Side-chain preferences of a minibinder against Ruminococcus 4-hydroxy-tetrahydrodipicolinate synthase

Target sequence, possibly a single domain of the enzyme: MGGKGVISVLSNVVPRKTAEICRRFFAGDFAGSRRLQYELLPLVGALFSEVNPIPVKAGMAKLGFCENYLRLPLVPMDEQKAEVLYDLMRKQGCFEGVQV

Starting binder, 80 residues: SSAKELEREMWNFLQLYGGVLLRRTVAAEARRQGKSSLSRKEQKRAFTRFLRRFARKHLPGLSEKERERFVRRVLRKFFN

Here is the predicted structure of the unmutated complex.
């Protein structure tokens, strides 16, 4: 497999929504697939507001999957940018006890 | 035309999501064969079959020759 892309990063945070985008597309529901893609655009923006993997590490840590720690020279995500990311994750239902 | 626009939409989608579809296709084929993994050659064959079915279903406005060109173009992006 080649290097990690935007969709691989997104699928770590919202794996069921990423799968649903593909399911709708493969089923021929192109409009429904596109609507979900557009709904997730702000979250994608936040996930790439700093160099990968800084934002996705913050998001995964907030979900309880890991510690928010990175090997030097990388540092944890800027606090203000992280709060934007968490807000967008919250709007997607990431913290309601069911994986999205 | 609308067929040309649809082909462009399918191409753009596969550029973004093709990796997810490839991984799912490979996993399903490996399960069918009772294997833990597939060689790169086997992955390409499985994904080629998927792409041909995909193009037949979703690009009916293209000729068979045009659909095959589309499939080969996608395969080049994943299996240089």
């Amino acid at each position: 497999m080649g290097g990690k892309g935007v969709i691989s990063v997104l699928s770590n945070v919202v794996p069921r929504k990423t799968a649903e985008i593909c399911r709708r597309f493969f089923a021929g529901d192109f409009a429904g697939s596109r609507r979900l893609q557009y709904e997730l655009l702000p979250l994608v923006g936040a996930l790439f507001s700093e160099v990968n993997p800084i934002p996705v590490k913050a998001g995964m840590a907030k979900l309880g999957f890991c510690e928010n720690y990175l090997r030097l020279p990388l540092v944890p995500m800027d606090e203000q940018k992280a709060e934007v990311l968490y807000d967008l994750m919250r709007k997607q239902g990431c913290f309601e006890g069911v994986q999205v | 035309s609308s067929a040309k626009e649809l082909e462009r939409e399918m191409w753009n989608f596969l550029q973004l999501y093709g990796g997810v579809l490839l991984r799912r296709t490979v996993a399903a084929e490996a399960r069918r064969q009772g294997k833990s993994s597939l060689s790169r050659k086997e992955q390409k064959r499985a994904f080629t079959r998927f792409l041909r079915r995909f193009a037949r279903k979703h690009l009916p406005g293209l000729s068979e020759k045009e659909r095959e060109r589309f499939v080969r173009r996608v395969l080049r992006k994943f299996f240089n």

The site on this 4-hydroxy-tetrahydrodipicolinate synthase from Ruminococcus sp. was mostly helical. It included the nonpolar target residues Ile7, Ile21, Cys22, Phe25, Phe26 and Phe30, along with polar ones such as Ser11, Thr18 and Gln37. The binder met it mainly through helix 1, with helix 2 lying beside target Phe26. All structures and binding changes described here came from computational evaluation of predicted interfaces, and none was measured.

The first variant was Y17L, in helix 1, where binder Tyr17 rested against target Ile7, Ile21, Cys22 and Gln37. It was a poorer predicted binder than the starting design. No reliable pose emerged, so the new contacts were unknown, but leucine probably could not span the surface covered by the tyrosine ring.

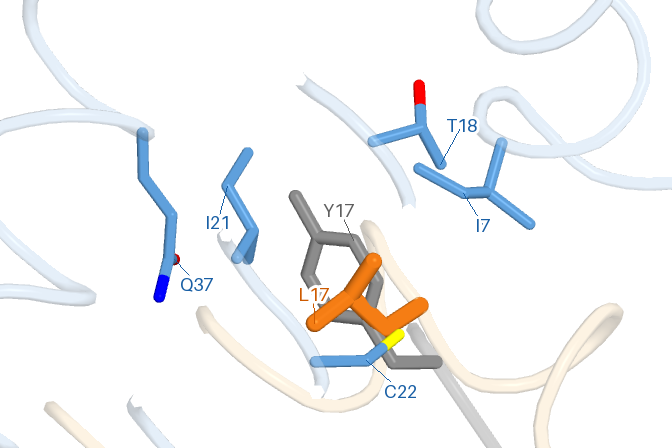
Y17L beside target Ile7, Thr18, Ile21, Cys22 and Gln37, with the old side chain in gray, the new one in orange and target residues in blue. Throughout, dashed lines are the polar contacts of just the one model drawn; the text counts only contacts that most of the models share.

One helical turn away, F13H replaced a binder phenylalanine that touched target Ile21, Cys22 and Phe25. The mutation was predicted to destabilize the complex, and again the binder could not be placed with confidence. Histidine keeps a flat ring, but a smaller, more polar one, which likely suited this greasy patch less well.

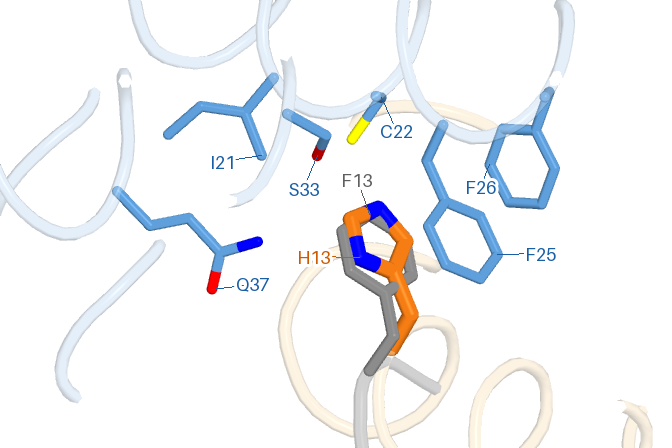
F13H with target Ile21, Cys22, Phe25 and Phe26.

L16A shortened binder Leu16, which only grazed target Ile7. The predicted effect was neutral, and leucine stayed. Alanine made the same marginal contact, suggesting that the longer side chain contributed little at this stage.

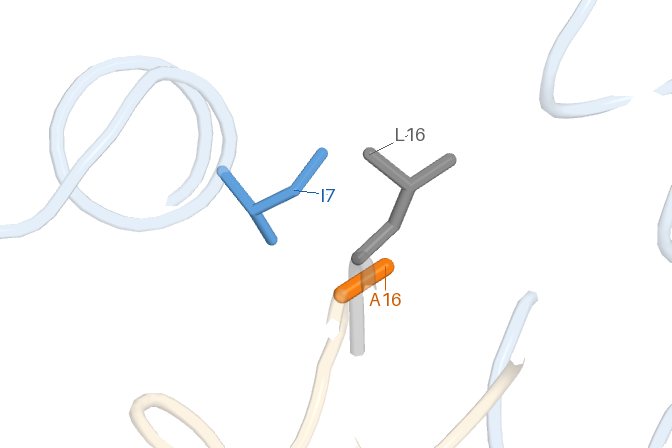
L16A next to target Ile7.

E9T removed the salt bridge between binder Glu9 and target Arg34. This variant ranked about level with the starting design and was not kept. Threonine leaned on target Phe25 instead. Either that contact offset the loss, or the salt bridge was worth little, as is common for charge pairs exposed to water.

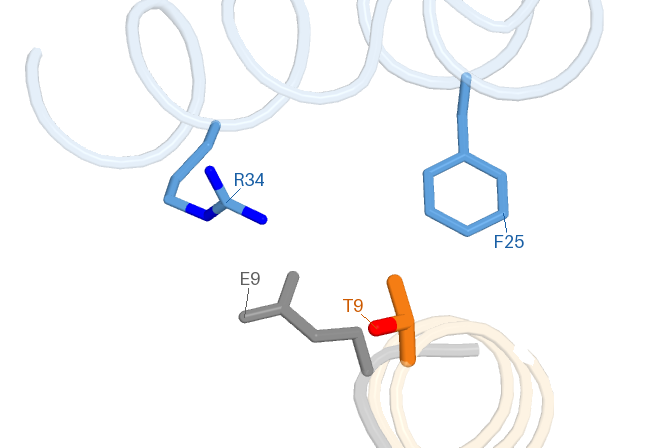
E9T with target Phe25 and Arg34.

V20F put an aromatic ring in place of binder Val20, whose only target partner was Ile7. It was predicted to stabilize the complex greatly and became the running best. Phe20 reached target Ser11, Thr18, Ala19 and Cys22, and binder Tyr17 gained a hydrogen bond to target Gln37. The ring apparently covered surface that valine was too short to reach, and may also have settled the helix into a better position.

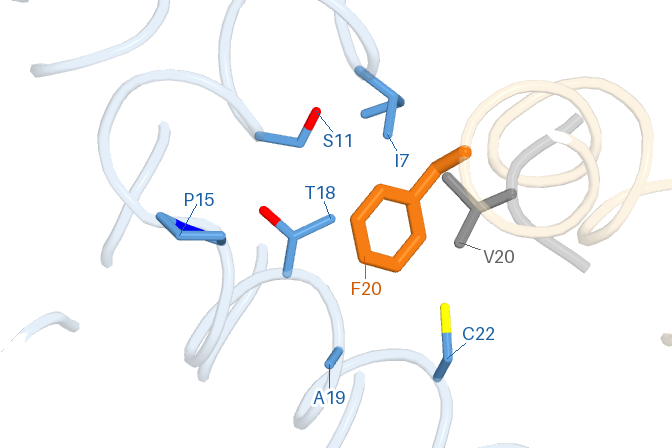
V20F among target Ile7, Ser11, Thr18, Ala19 and Cys22.

In helix 2, H58R changed a binder histidine that lay against target Phe26 and hydrogen-bonded to its backbone. The predicted effect was positive, making V20F+H58R the running best. Arginine kept both interactions, while binder Leu16 and Phe20 now packed against target Ile7. The contacts at position 58 did not explain the gain, although a longer, flexible side chain may have let helix 1 sit more snugly.

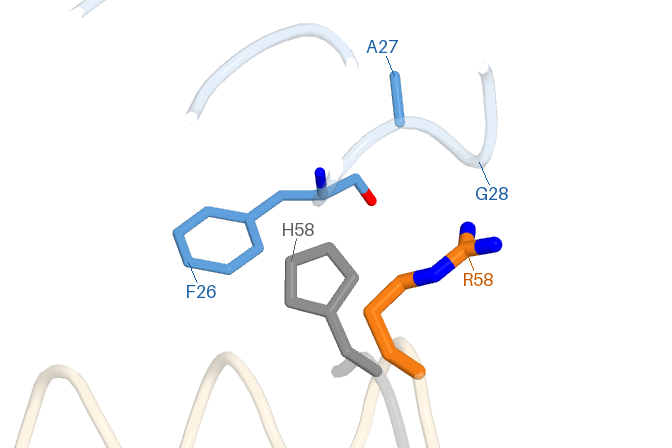
H58R beside target Phe26, Ala27 and Gly28.

F13R returned to binder Phe13, which by then contacted target Phe26 as well as Ile21, Cys22 and Phe25. The variant ranked far worse than the running best and gave no trustworthy pose. Burying a charge among nonpolar residues is costly, and together with the histidine result this suggested a need for a hydrophobic side chain here.

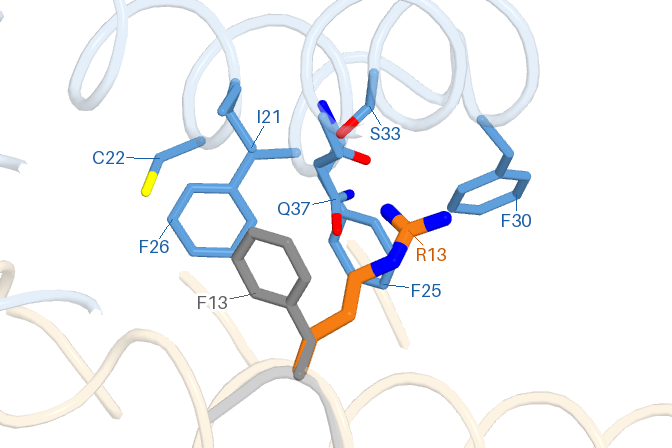
F13R overlaid on the earlier design's pose, with target Ile21, Cys22, Phe25 and Phe26.

F20V restored the original valine where binder Phe20 spanned target Ile7, Ser11, Thr18, Ala19 and Cys22. It was a much poorer predicted binder. Valine retained only Ile7, and three other interactions disappeared: binder Leu16 with target Ile7, the hydrogen bond from binder Tyr17 to target Gln37, and the packing of binder Arg58 against target Phe26. The ring therefore seemed to support the interface well beyond its own contacts.

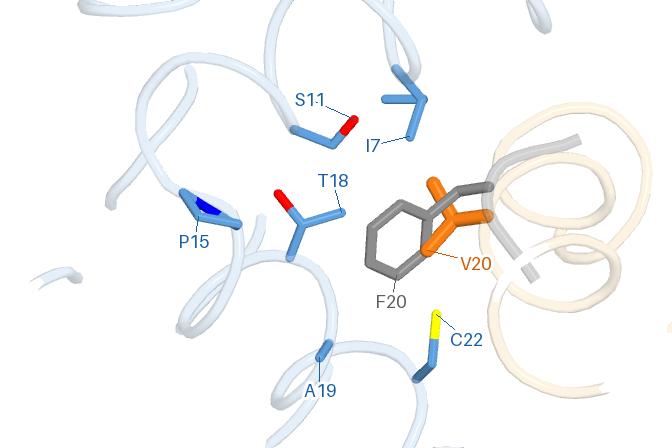
F20V with target Ile7, Ser11, Thr18, Ala19 and Cys22.

F54K exchanged binder Phe54, a helix 2 residue touching target Phe26, for lysine. It ranked better, and the running best became V20F+H58R+F54K. Lysine still lay against Phe26, while binder Met10 lost its contact with target Phe30, so the contacts offered no clear explanation. Possibly the lysine's hydrocarbon stem covered the ring adequately while its charged tip stayed in water.

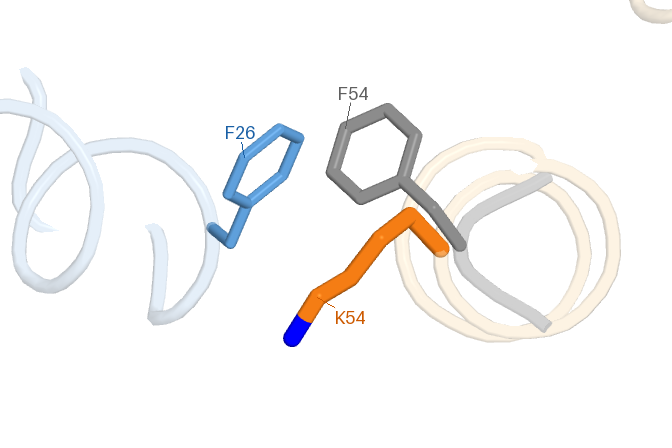
F54K next to target Phe26.

R23G deleted the side chain of binder Arg23, in helix 1, which brushed target Gly3, Ser8 and Ser11. Predicted binding was essentially unchanged, and arginine was retained. Glycine had no persistent target contact, implying that those light touches were dispensable.

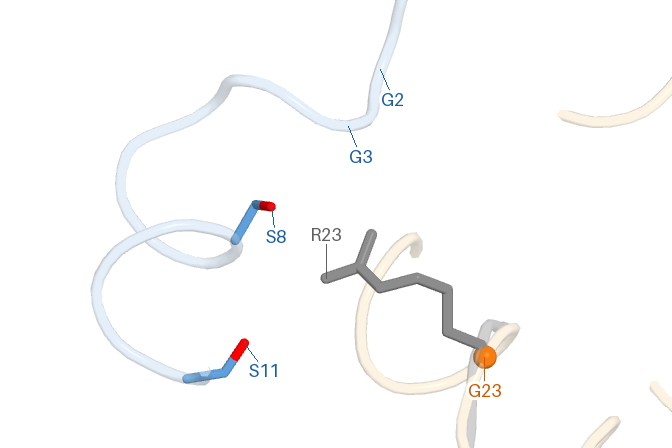
R23G near target Gly2, Gly3, Ser8 and Ser11.

R23L placed leucine at the same lightly engaged position. The predicted effect was negative. Leucine found no lasting partner, and binder Phe20 lost contact with target Ile7. Since glycine was tolerated, removal of the arginine was an unlikely cause; the branched, nonpolar leucine may instead have disturbed nearby packing.

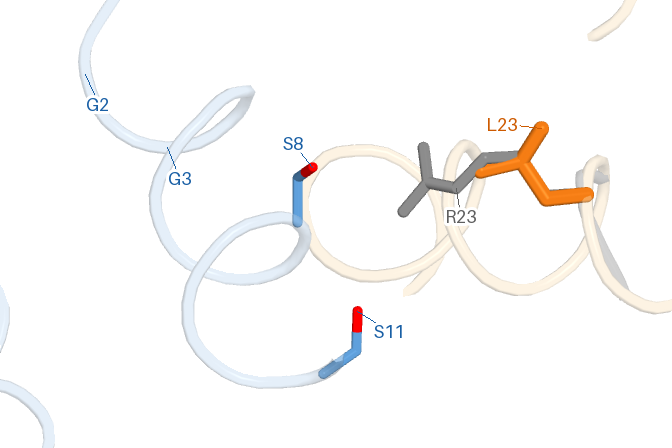
R23L near target Gly2, Gly3, Ser8 and Ser11.

R24F altered the neighboring binder Arg24, which made only glancing contact with target Ala19. It was predicted to destabilize the complex. The ring did not settle on the target, and although binder Arg23 gained a hydrogen bond to target Ser11, binder Phe20 again lost target Ile7. As with R23L, a hydrophobic group at the rim seemed to unsettle the center without adding packing of its own.

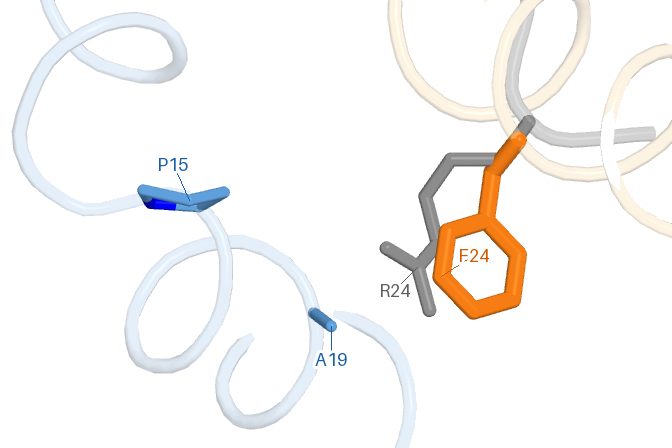
R24F with target Pro15 and Ala19.

F20Y added a hydroxyl to binder Phe20, still seated on target Ile7, Ser11, Thr18, Ala19 and Cys22. The variant ranked about the same, so phenylalanine stayed. Tyrosine held all those partners except Ala19. Elsewhere, binder Arg23 gained a hydrogen bond to target Ser8, and binder Tyr17 lost a contact it had acquired with target Thr18. The aromatic ring appeared to be what mattered.

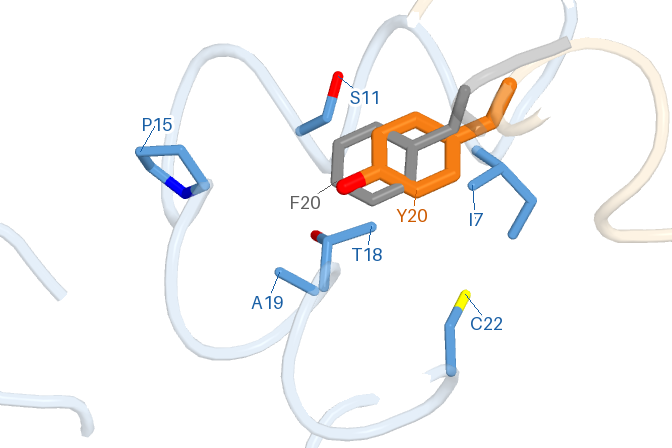
F20Y among target Ile7, Ser11, Thr18, Ala19 and Cys22.

L14Y enlarged binder Leu14, which skimmed target Met1 and Phe26. The predicted effect was negligible, and the mutation was not carried forward. Both Tyr14 and binder Met10 now packed against target Phe26. Several binder residues already surrounded that ring, so further coverage perhaps had little to offer.

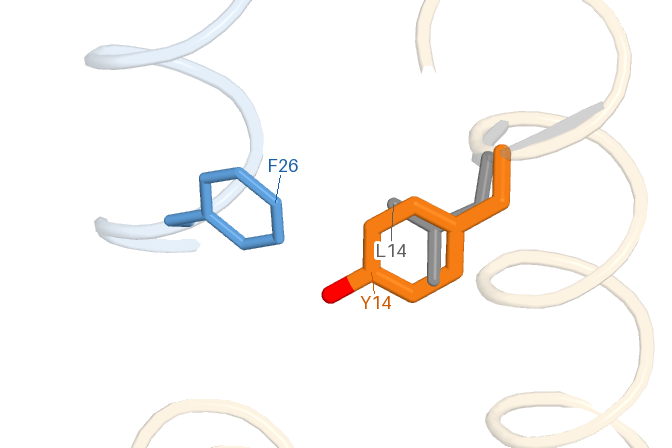
L14Y beside target Phe26.

Y17K replaced binder Tyr17, which in the running best touched target Ile7, Thr18, Ile21, Cys22 and Gln37 and hydrogen-bonded to the last of these. It was predicted to destabilize the complex severely. Lysine preserved the hydrogen bond but packed only against Ile7 and Cys22. Binder Met10 also lost target Phe25, while binder Arg23 gained a hydrogen bond to target Ser8. Neither leucine nor lysine had substituted for tyrosine, which pointed to the broad ring as the important feature.

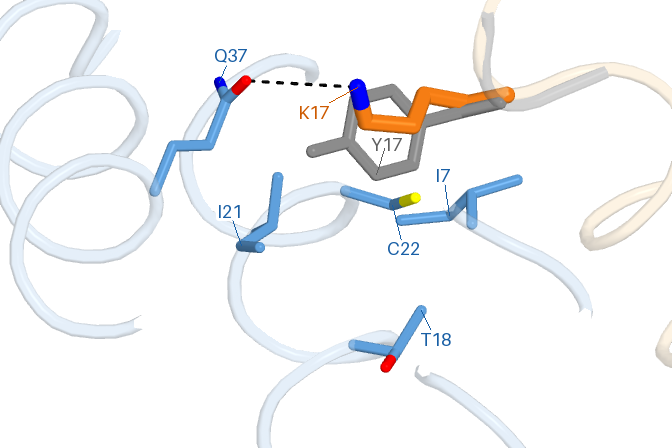
Y17K with target Ile7, Thr18, Ile21, Cys22 and Gln37.

L21R introduced a charge at binder Leu21, which sat against target Cys22 and Phe26. It was a comparable predicted binder, and the running best stood. Arginine kept Phe26 and lost Cys22, while binder Met10 picked up target Phe26. This position was probably open enough for the charge to reach solvent.

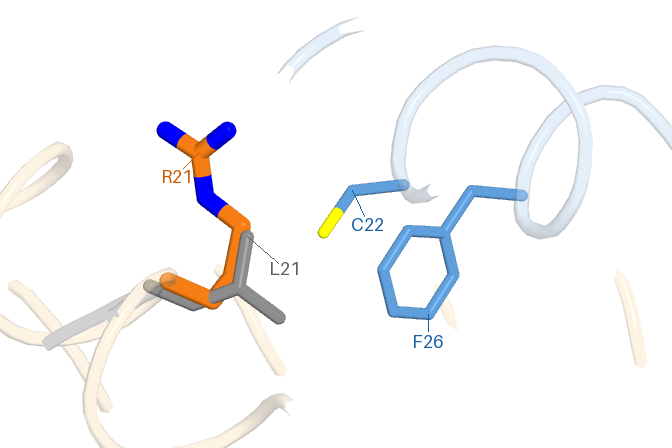
L21R next to target Cys22 and Phe26.

The best design overall was V20F+H58R+F54K, which ranked far better than the start and had a confidently predicted interface.

Its sequence: SSAKELEREMWNFLQLYGGFLLRRTVAAEARRQGKSSLSRKEQKRAFTRFLRRKARKRLPGLSEKERERFVRRVLRKFFN

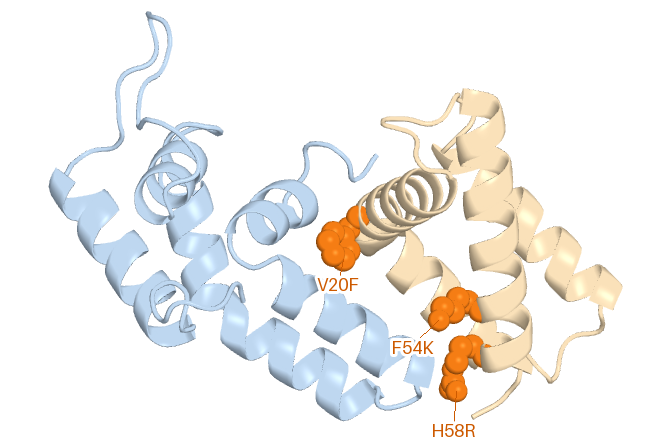
The whole final complex, with the target in pale blue, the binder in pale orange and the side chains from V20F+H58R+F54K as orange spheres.

For this target, the predictions favored a stripe of three aromatic residues along binder helix 1. Position 13 did best with phenylalanine against target Ile21, Cys22, Phe25 and Phe26. Position 17 did best with tyrosine, which combined broad packing with a hydrogen bond to target Gln37. Position 20 needed a ring, either phenylalanine or tyrosine, that reached target Ser11, Thr18 and Cys22. On helix 2, beside target Phe26, long cationic side chains were preferred, with lysine over phenylalanine at 54 and arginine over histidine at 58.

The predictions disfavored polar or charged replacements at binder position 13, loss of the ring at 17 or 20, and bulky hydrophobic residues at rim positions 23 and 24. Binder positions 9, 14, 16 and 21 each tolerated the one substitution tried, and extra contacts there brought no predicted gain.